Student: A proline in a loop of the target, a BrnT family toxin from Treponema, lies against this nanobody's CDR1. What do changes around the site do?

Target: MERNTEFVYLDTFVWDTDKNELNKKKHGGVSFELASRVFNDPLLYNVYDYSHSDDEYREKYIGKIEGHYIVSVIATDRDNLIRLISARKADKMEVRCYEENAKRIQSY

Starting nanobody: DVQLVESGGGLVQAGGSLRLSCAASGFRSRFGPMYWGRQAPGKGREWVSGINYGGSSAAYASSVKGRFTISRDNAKNTLYLQMNNLKPEDTALYYCARGNSEIEPPDYYWGQGTQVTVSS

Co-folded model of the target and the binder:
């Protein structure tokens, strides 16, 4: 049975609707709509994701959403759009990395 | 190999304007924010402004807010800083920065900088 994939295109983002629904189920209701807002954070912290980059270059993005918690997003470049793969509330170590990185870029 | 090359600095009278550019190349990650910083003679580095990949969200140091505008053109991999109503205290070496996502912990690449001198 061939998978019937539907994609959402929004500004600079793209995602698979089925993956978005799965992500909400797996990660406490975090949607890709909400998660995409981490890319509005000018202090966004990003690192190459060695653990998930089997077939394509993937990165983890850790950012703050105004009025919300810090979110960890896995994404890749698809035709110059940010393709969201998964998203969840950042864990304790990711929050610490985000805060330390923010201090470094804003020095003093 | 990654590179950040700033340009557009120069000598300008107080009240004048300049537009800085920063050409980025060689980065594998394209979706991170970019930043402008500056360093005046005899002083520490100062963060000036940052912008997200999409260009929709920008932040500014209080000392430049309302006078400086950051922007980026992702098709050209170029970051800009429009500086209006320049003051002598804006005199500094201006440099752009971008995260290096291939290093743990992540570090920043900084350009060599472009000199801005504002005469009174």
């Amino acid at each position: 049975m061939e998978r019937n994939t539907e994609f959402v295109y929004l500004d600079t983002f793209v995602w698979d609707t089925d993956k978005n629904e799965l992500n909400k189920k797996k990660h406490g209701g975090v949607s890709f709509e909400l998660a995409s807002r981490v890319f509005n954070d000018p202090l966004l912290y990003n690192v190459y994701d060695y653990s998930h980059s089997d077939d394509e270059y993937r990165e983890k993005y850790i950012g703050k959403i105004e009025g919300h918690y810090i979110v960890s997003v896995i994404a890749t470049d698809r035709d110059n759009l940010i393709r969201l793969i998964s998203a969840r509330k950042a864990d304790k170590m990711e929050v610490r990395c985000y805060e330390e990185n923010a201090k470094r870029i804003q020095s003093y | 190999d990654v590179q950040l090359v700033e340009s557009g600095g120069g000598l300008v009278q107080a009240g004048g304007s300049l537009r800085l550019s920063c050409a980025a190349s060689g980065f594998r990650s394209r979706f991170g924010p970019m930043y402008w910083g500056r360093q005046a003679p005899g002083k520490g580095r100062e963060w000036v402004s940052g912008i997200n990949y999409g260009g929709s969200s920008a932040a500014y140091a209080s000392s430049v807010k309302g006078r400086f505008t950051i922007s980026r053109d992702n098709a050209k991999n170029t970051l800009y800083l429009q500086m209006n109503n320049l003051k002598p205290e804006d005199t500094a070496l201006y440099y752009c920065a971008r995260g290096n996502s291939e290093i743990e912990p992540p570090d920043y690449y900084w350009g060599q900088g472009t000199q801005v001198t504002v005469s009174s």

Tutor: That is the target's Pro42, numbering each chain sequentially rather than by an antibody scheme. All structures and effects on binding here are predicted, not measured. Each candidate alters the best binder so far, the template, and is compared with it.

Student: What does S101F do in CDR3?

Tutor: It comes out behind in the prediction. The serine nestles against target Asn46 and Val47, pairs backbones with Tyr48 and hydrogen-bonds to Tyr57 and Glu59. Phenylalanine loses those bonds and only grazes the first two residues, so its ring is probably too bulky beside this strand.

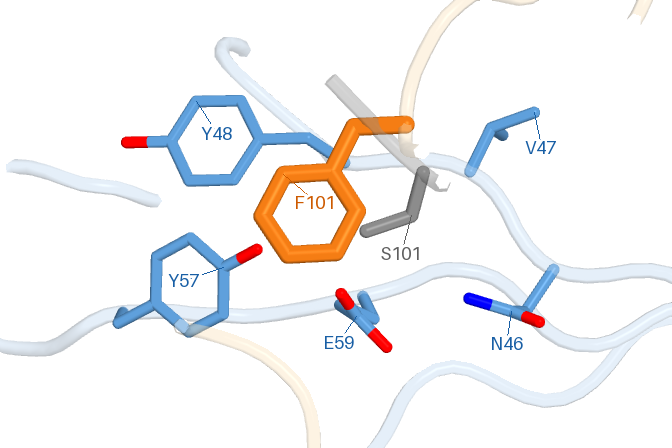
S101F beside target Asn46, Val47 and Tyr48, with the old side chain gray, the new one orange and target residues blue. Only one of the repeated predictions is pictured each time, with dashes for its possible hydrogen bonds; the text goes by what most predictions agree on, which may be fewer bonds.

Student: And R30P, in CDR1?

Tutor: That is computed to be neutral, so the template stays. Proline gives up a salt bridge to target Asp77 and a hydrogen bond to target Asn80. New contacts may compensate, including a bond from binder Ser29 to target Tyr61.

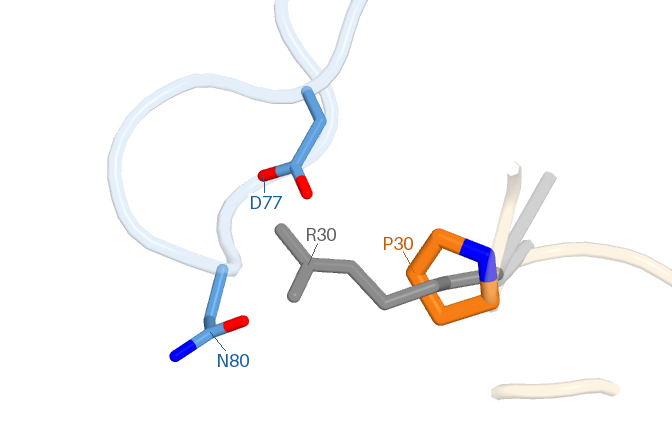
R30P near target Asp77 and Asn80.

Student: How about R30Y/S101T/P106T?

Tutor: The candidate comes out level. Binder Tyr30 has no steady partner, and Thr106 loses proline's packing against target Tyr45 and Val47. Binder Thr101 keeps serine's hydrogen bonds, suggesting that another small side chain fits there.

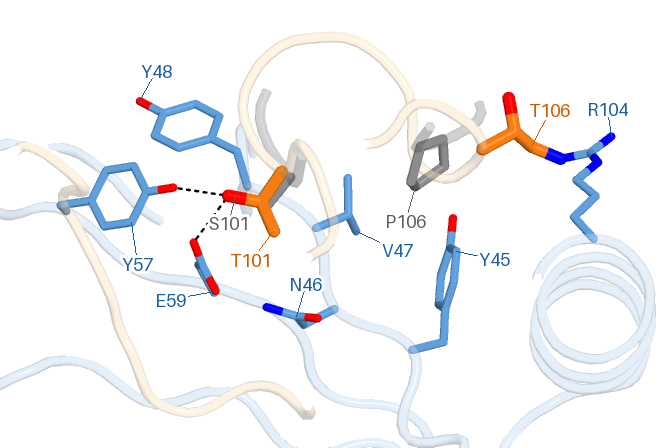
S101T and P106T with target Tyr45, Val47, Tyr48 and Glu59.

Student: What happens with P33N?

Tutor: It is computed to be unfavorable. This CDR1 proline rests against target Pro42 and Leu44, a nonpolar patch that may suit asparagine poorly. The candidate cannot be placed reliably on the target, so its new contacts are unknown.

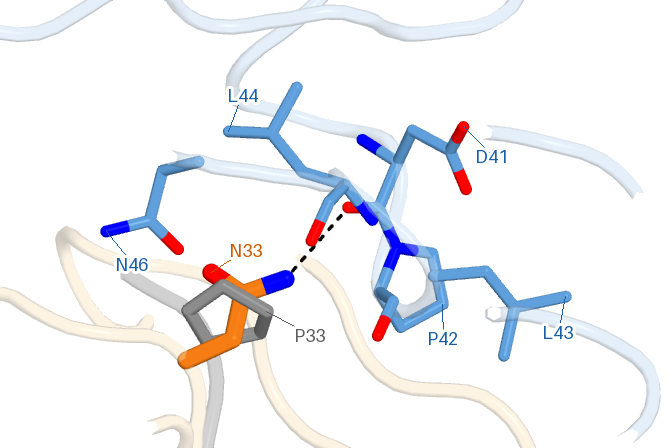
P33N beside target Pro42 and Leu44.

Student: And Y53W/S101T/P106G?

Tutor: It comes out behind, also with an uncertain placement. In the template, binder Tyr53 touches target Ile82, while binder Ser101 and Pro106 lie along the strand carrying target Val47. Tryptophan adds bulk and glycine adds flexibility, but no single change can be blamed.

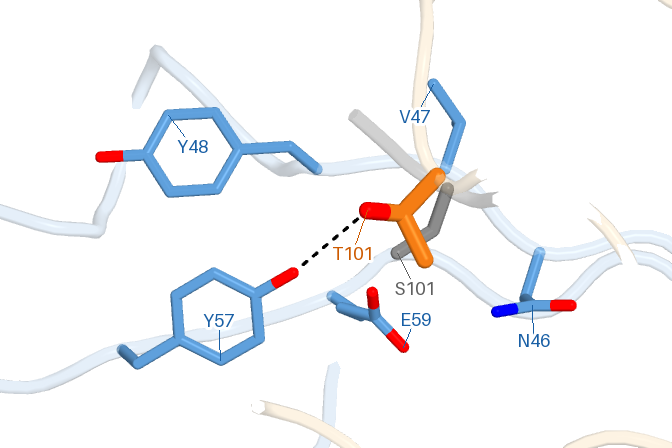
S101T with target Asn46, Tyr48 and Glu59.

Student: What about Y35V, in CDR1?

Tutor: The prediction puts it behind. Tyrosine hydrogen-bonds to the backbone of target Pro42 and leans on Ile105 in a target helix. Valine, shorter and without a hydroxyl, loses the bond and scarcely reaches the isoleucine.

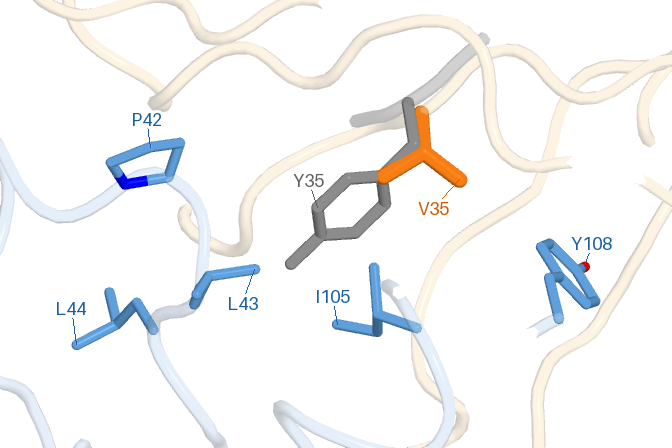
Y35V near target Pro42 and Ile105.

Student: Does D107Q matter?

Tutor: It comes out level in the prediction and is not kept. Uncharged glutamine loses this CDR3 position's salt bridge to target Arg104, so that pairing seems dispensable.

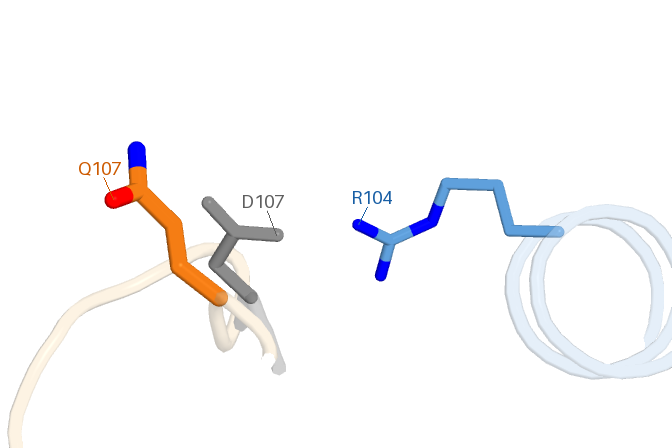
D107Q near target Arg104.

Student: How does R30P/E102Y fare?

Tutor: The pair is computed to be neutral. The CDR3 glutamate hardly met the target, whereas tyrosine lies against target Tyr48 and Tyr57 and bonds through its backbone to Tyr50. Losses may offset this, including the salt bridge to target Asp77 and binder Ser29's bond to target Glu59.

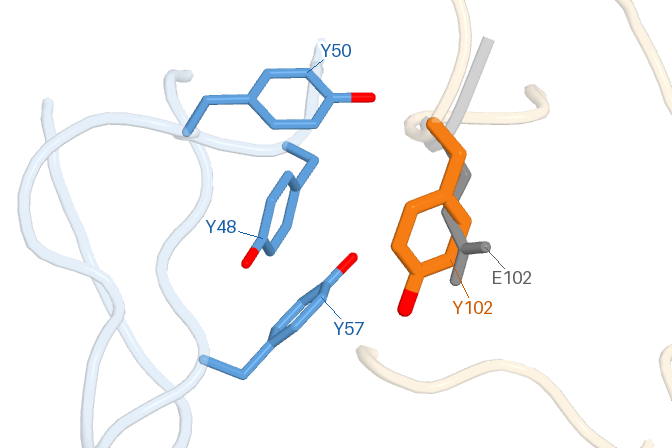
E102Y among target Tyr48, Tyr50 and Tyr57.

Student: And F31Y/Y108N?

Tutor: That comes out behind. Binder Tyr31 stays in phenylalanine's place by target Tyr61 and Ile82, adding hydrogen bonds to Asp77 and the Leu81 backbone. Binder Asn108, however, loses tyrosine's bond to target Asn101 and most of its contact with that helix. The backbone pairing with target Tyr48 also goes. These losses may outweigh the gains, though neither change is isolated.

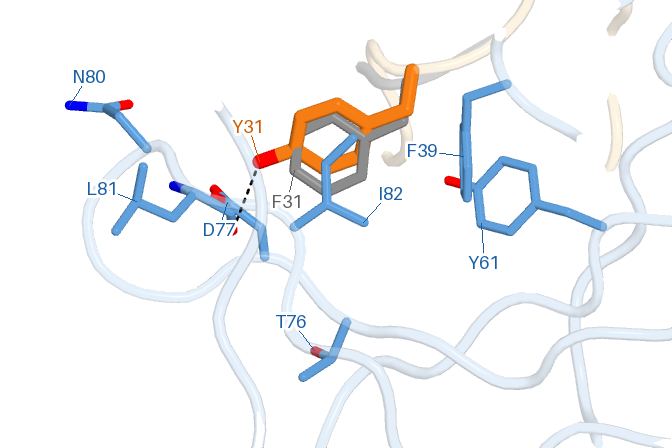
F31Y among target Phe39, Tyr61, Asp77 and Ile82.

Student: What does S57H/I103S do?

Tutor: It comes out ahead in the prediction and becomes the template. In CDR2, histidine still rests on target Asn40 but drops serine's bond to its backbone. Binder position 103 has no steady contact before or after. Framework Arg45 gains contact with target Tyr108, yet the contacts do not clearly explain the improvement.

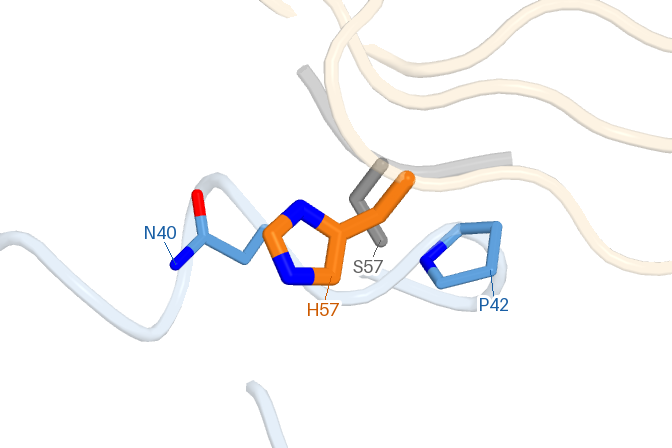
S57H beside target Asn40 and Pro42.

Student: What about G50M on that template?

Tutor: It is computed to be unfavorable. Methionine reaches from CDR2 to target Pro42 and Leu43, where glycine made almost no contact, but binder Ser29 loses its bonds to target Asn46 and Glu59. The added bulk may shift how the binder sits.

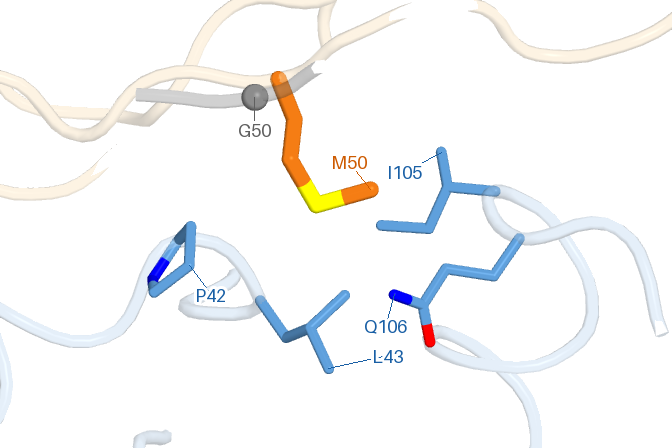
G50M near target Pro42 and Leu43.

Student: And N52P, also in CDR2?

Tutor: It comes out level, so asparagine stays. Proline lies against target Asn40, Asp41 and Pro42 but cannot donate asparagine's hydrogen bond to the target's Phe39 backbone. Binder Gly54 bonds there instead, perhaps making up the difference.

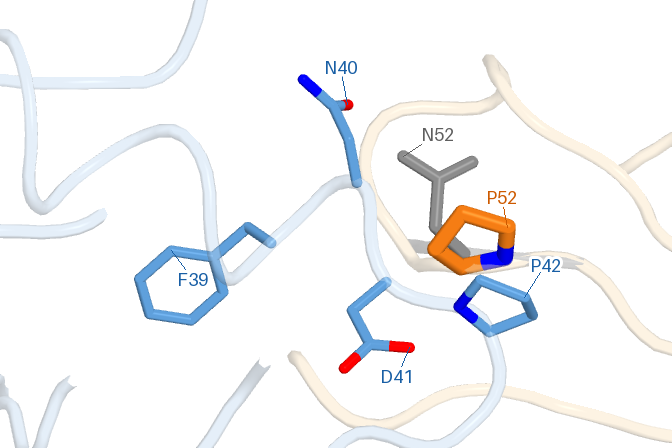
N52P beside target Phe39, Asn40, Asp41 and Pro42.

Student: How does Y35L/E104R turn out?

Tutor: Far behind in the prediction. Leucine keeps contact with target Ile105 but, like valine, cannot bond to the target's Pro42 backbone. Arginine reaches target Tyr50, while binder Pro106 and Tyr108 lose their hydrogen bonds to the target helix. The missing hydroxyl plausibly contributes, but the arginine may too.

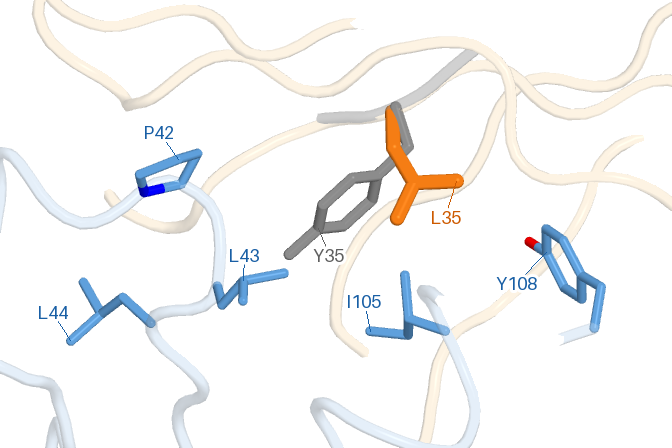
Y35L near target Pro42 and Ile105.

Student: What about S101P?

Tutor: This change is computed to be favorable and joins the template. Proline keeps the backbone pairing with target Tyr48 and trades a hydrogen bond to target Glu59 for packing against it. Its compact ring may hold CDR3 in shape without the crowding suspected for phenylalanine.

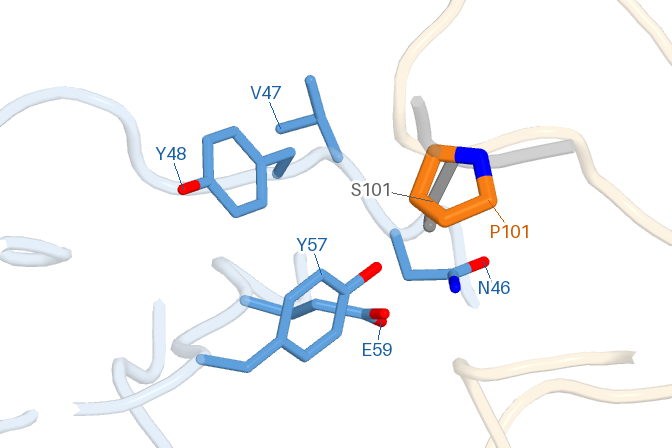
S101P with target Val47, Tyr48 and Glu59.

Student: And A59F/E102Y/E104I?

Tutor: The candidate comes out ahead, and all three changes carry forward. Where alanine only brushed target Pro42, phenylalanine in CDR2 covers Pro42, Leu43 and Ile105. Binder Ile104 gains contact with target Val47, and binder Tyr102 rests on target Tyr48 as glutamate did. Burying more nonpolar surface is a likely reason, though the credit cannot be divided.

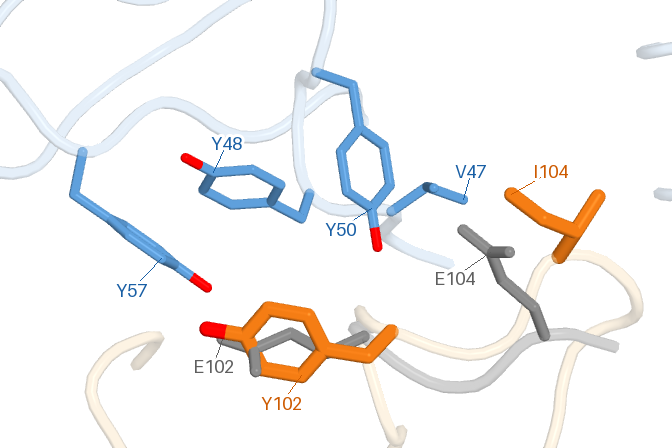
E102Y and E104I near target Val47, Tyr48 and Tyr50.

Student: What does F31T/N52Y/Y102W do?

Tutor: It is computed to be strongly unfavorable, with no dependable placement. The template's Phe31 sits among target Phe39, Tyr61, Asp77, Leu81 and Ile82, a largely hydrophobic pocket that threonine would probably underfill. The other changes enlarge binder residues that meet the target's Phe39 backbone and Tyr48, so any of the three could contribute.

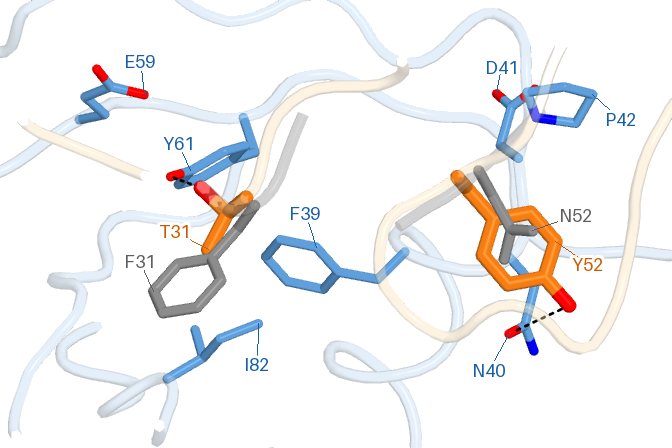
F31T and N52Y with target Phe39, Asn40, Tyr61 and Ile82.

Student: And F59A/Y102E?

Tutor: Restoring those two residues comes out behind in the prediction. Alanine gives up target Pro42, Leu43 and Ile105, whereas glutamate still touches target Tyr48 and adds a backbone bond to Tyr50. With R30P/E102Y having been neutral, this points toward binder Phe59 as the more useful residue, without isolating it.

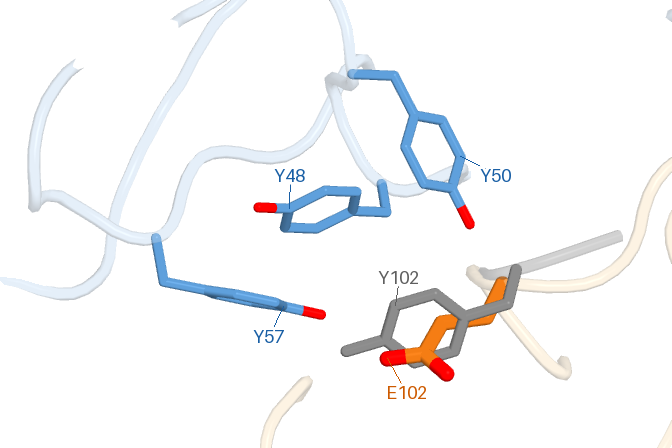
Y102E among target Tyr48, Tyr50 and Tyr57.

Student: Which design is best overall?

Tutor: The one carrying S57H/A59F/S101P/E102Y/I103S/E104I. It comes out far ahead of the start in the prediction, with a confidently modelled interface.

Its sequence: DVQLVESGGGLVQAGGSLRLSCAASGFRSRFGPMYWGRQAPGKGREWVSGINYGGSHAFYASSVKGRFTISRDNAKNTLYLQMNNLKPEDTALYYCARGNPYSIPPDYYWGQGTQVTVSS

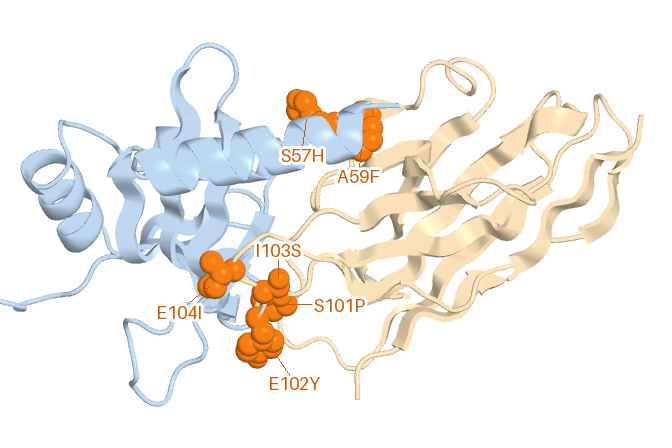
The whole final complex, with the target pale blue, the binder pale orange and side chains that differ from the start as orange spheres.

Student: So what does this target want from a binder?

Tutor: The predictions favor nonpolar cover around target Pro42, Leu43, Leu44 and Ile105. The binder supplies it through Pro33, Phe59 and Tyr35, whose hydroxyl also reaches the target backbone. The favored designs keep an aromatic ring at binder position 31 in the pocket by target Tyr61, and binder Tyr108 bonded to target Asn101.

Along the target's Val47 and Tyr48, the predictions favor a compact residue at binder position 101, preferably proline, that preserves the backbone pairing, with binder Tyr102 and Ile104 packed alongside. The salt bridges from binder positions 30 and 107 each appear optional. The changes they count against are bulk at binder positions 50 or 101, asparagine at 33 and shorter aliphatic side chains at 35.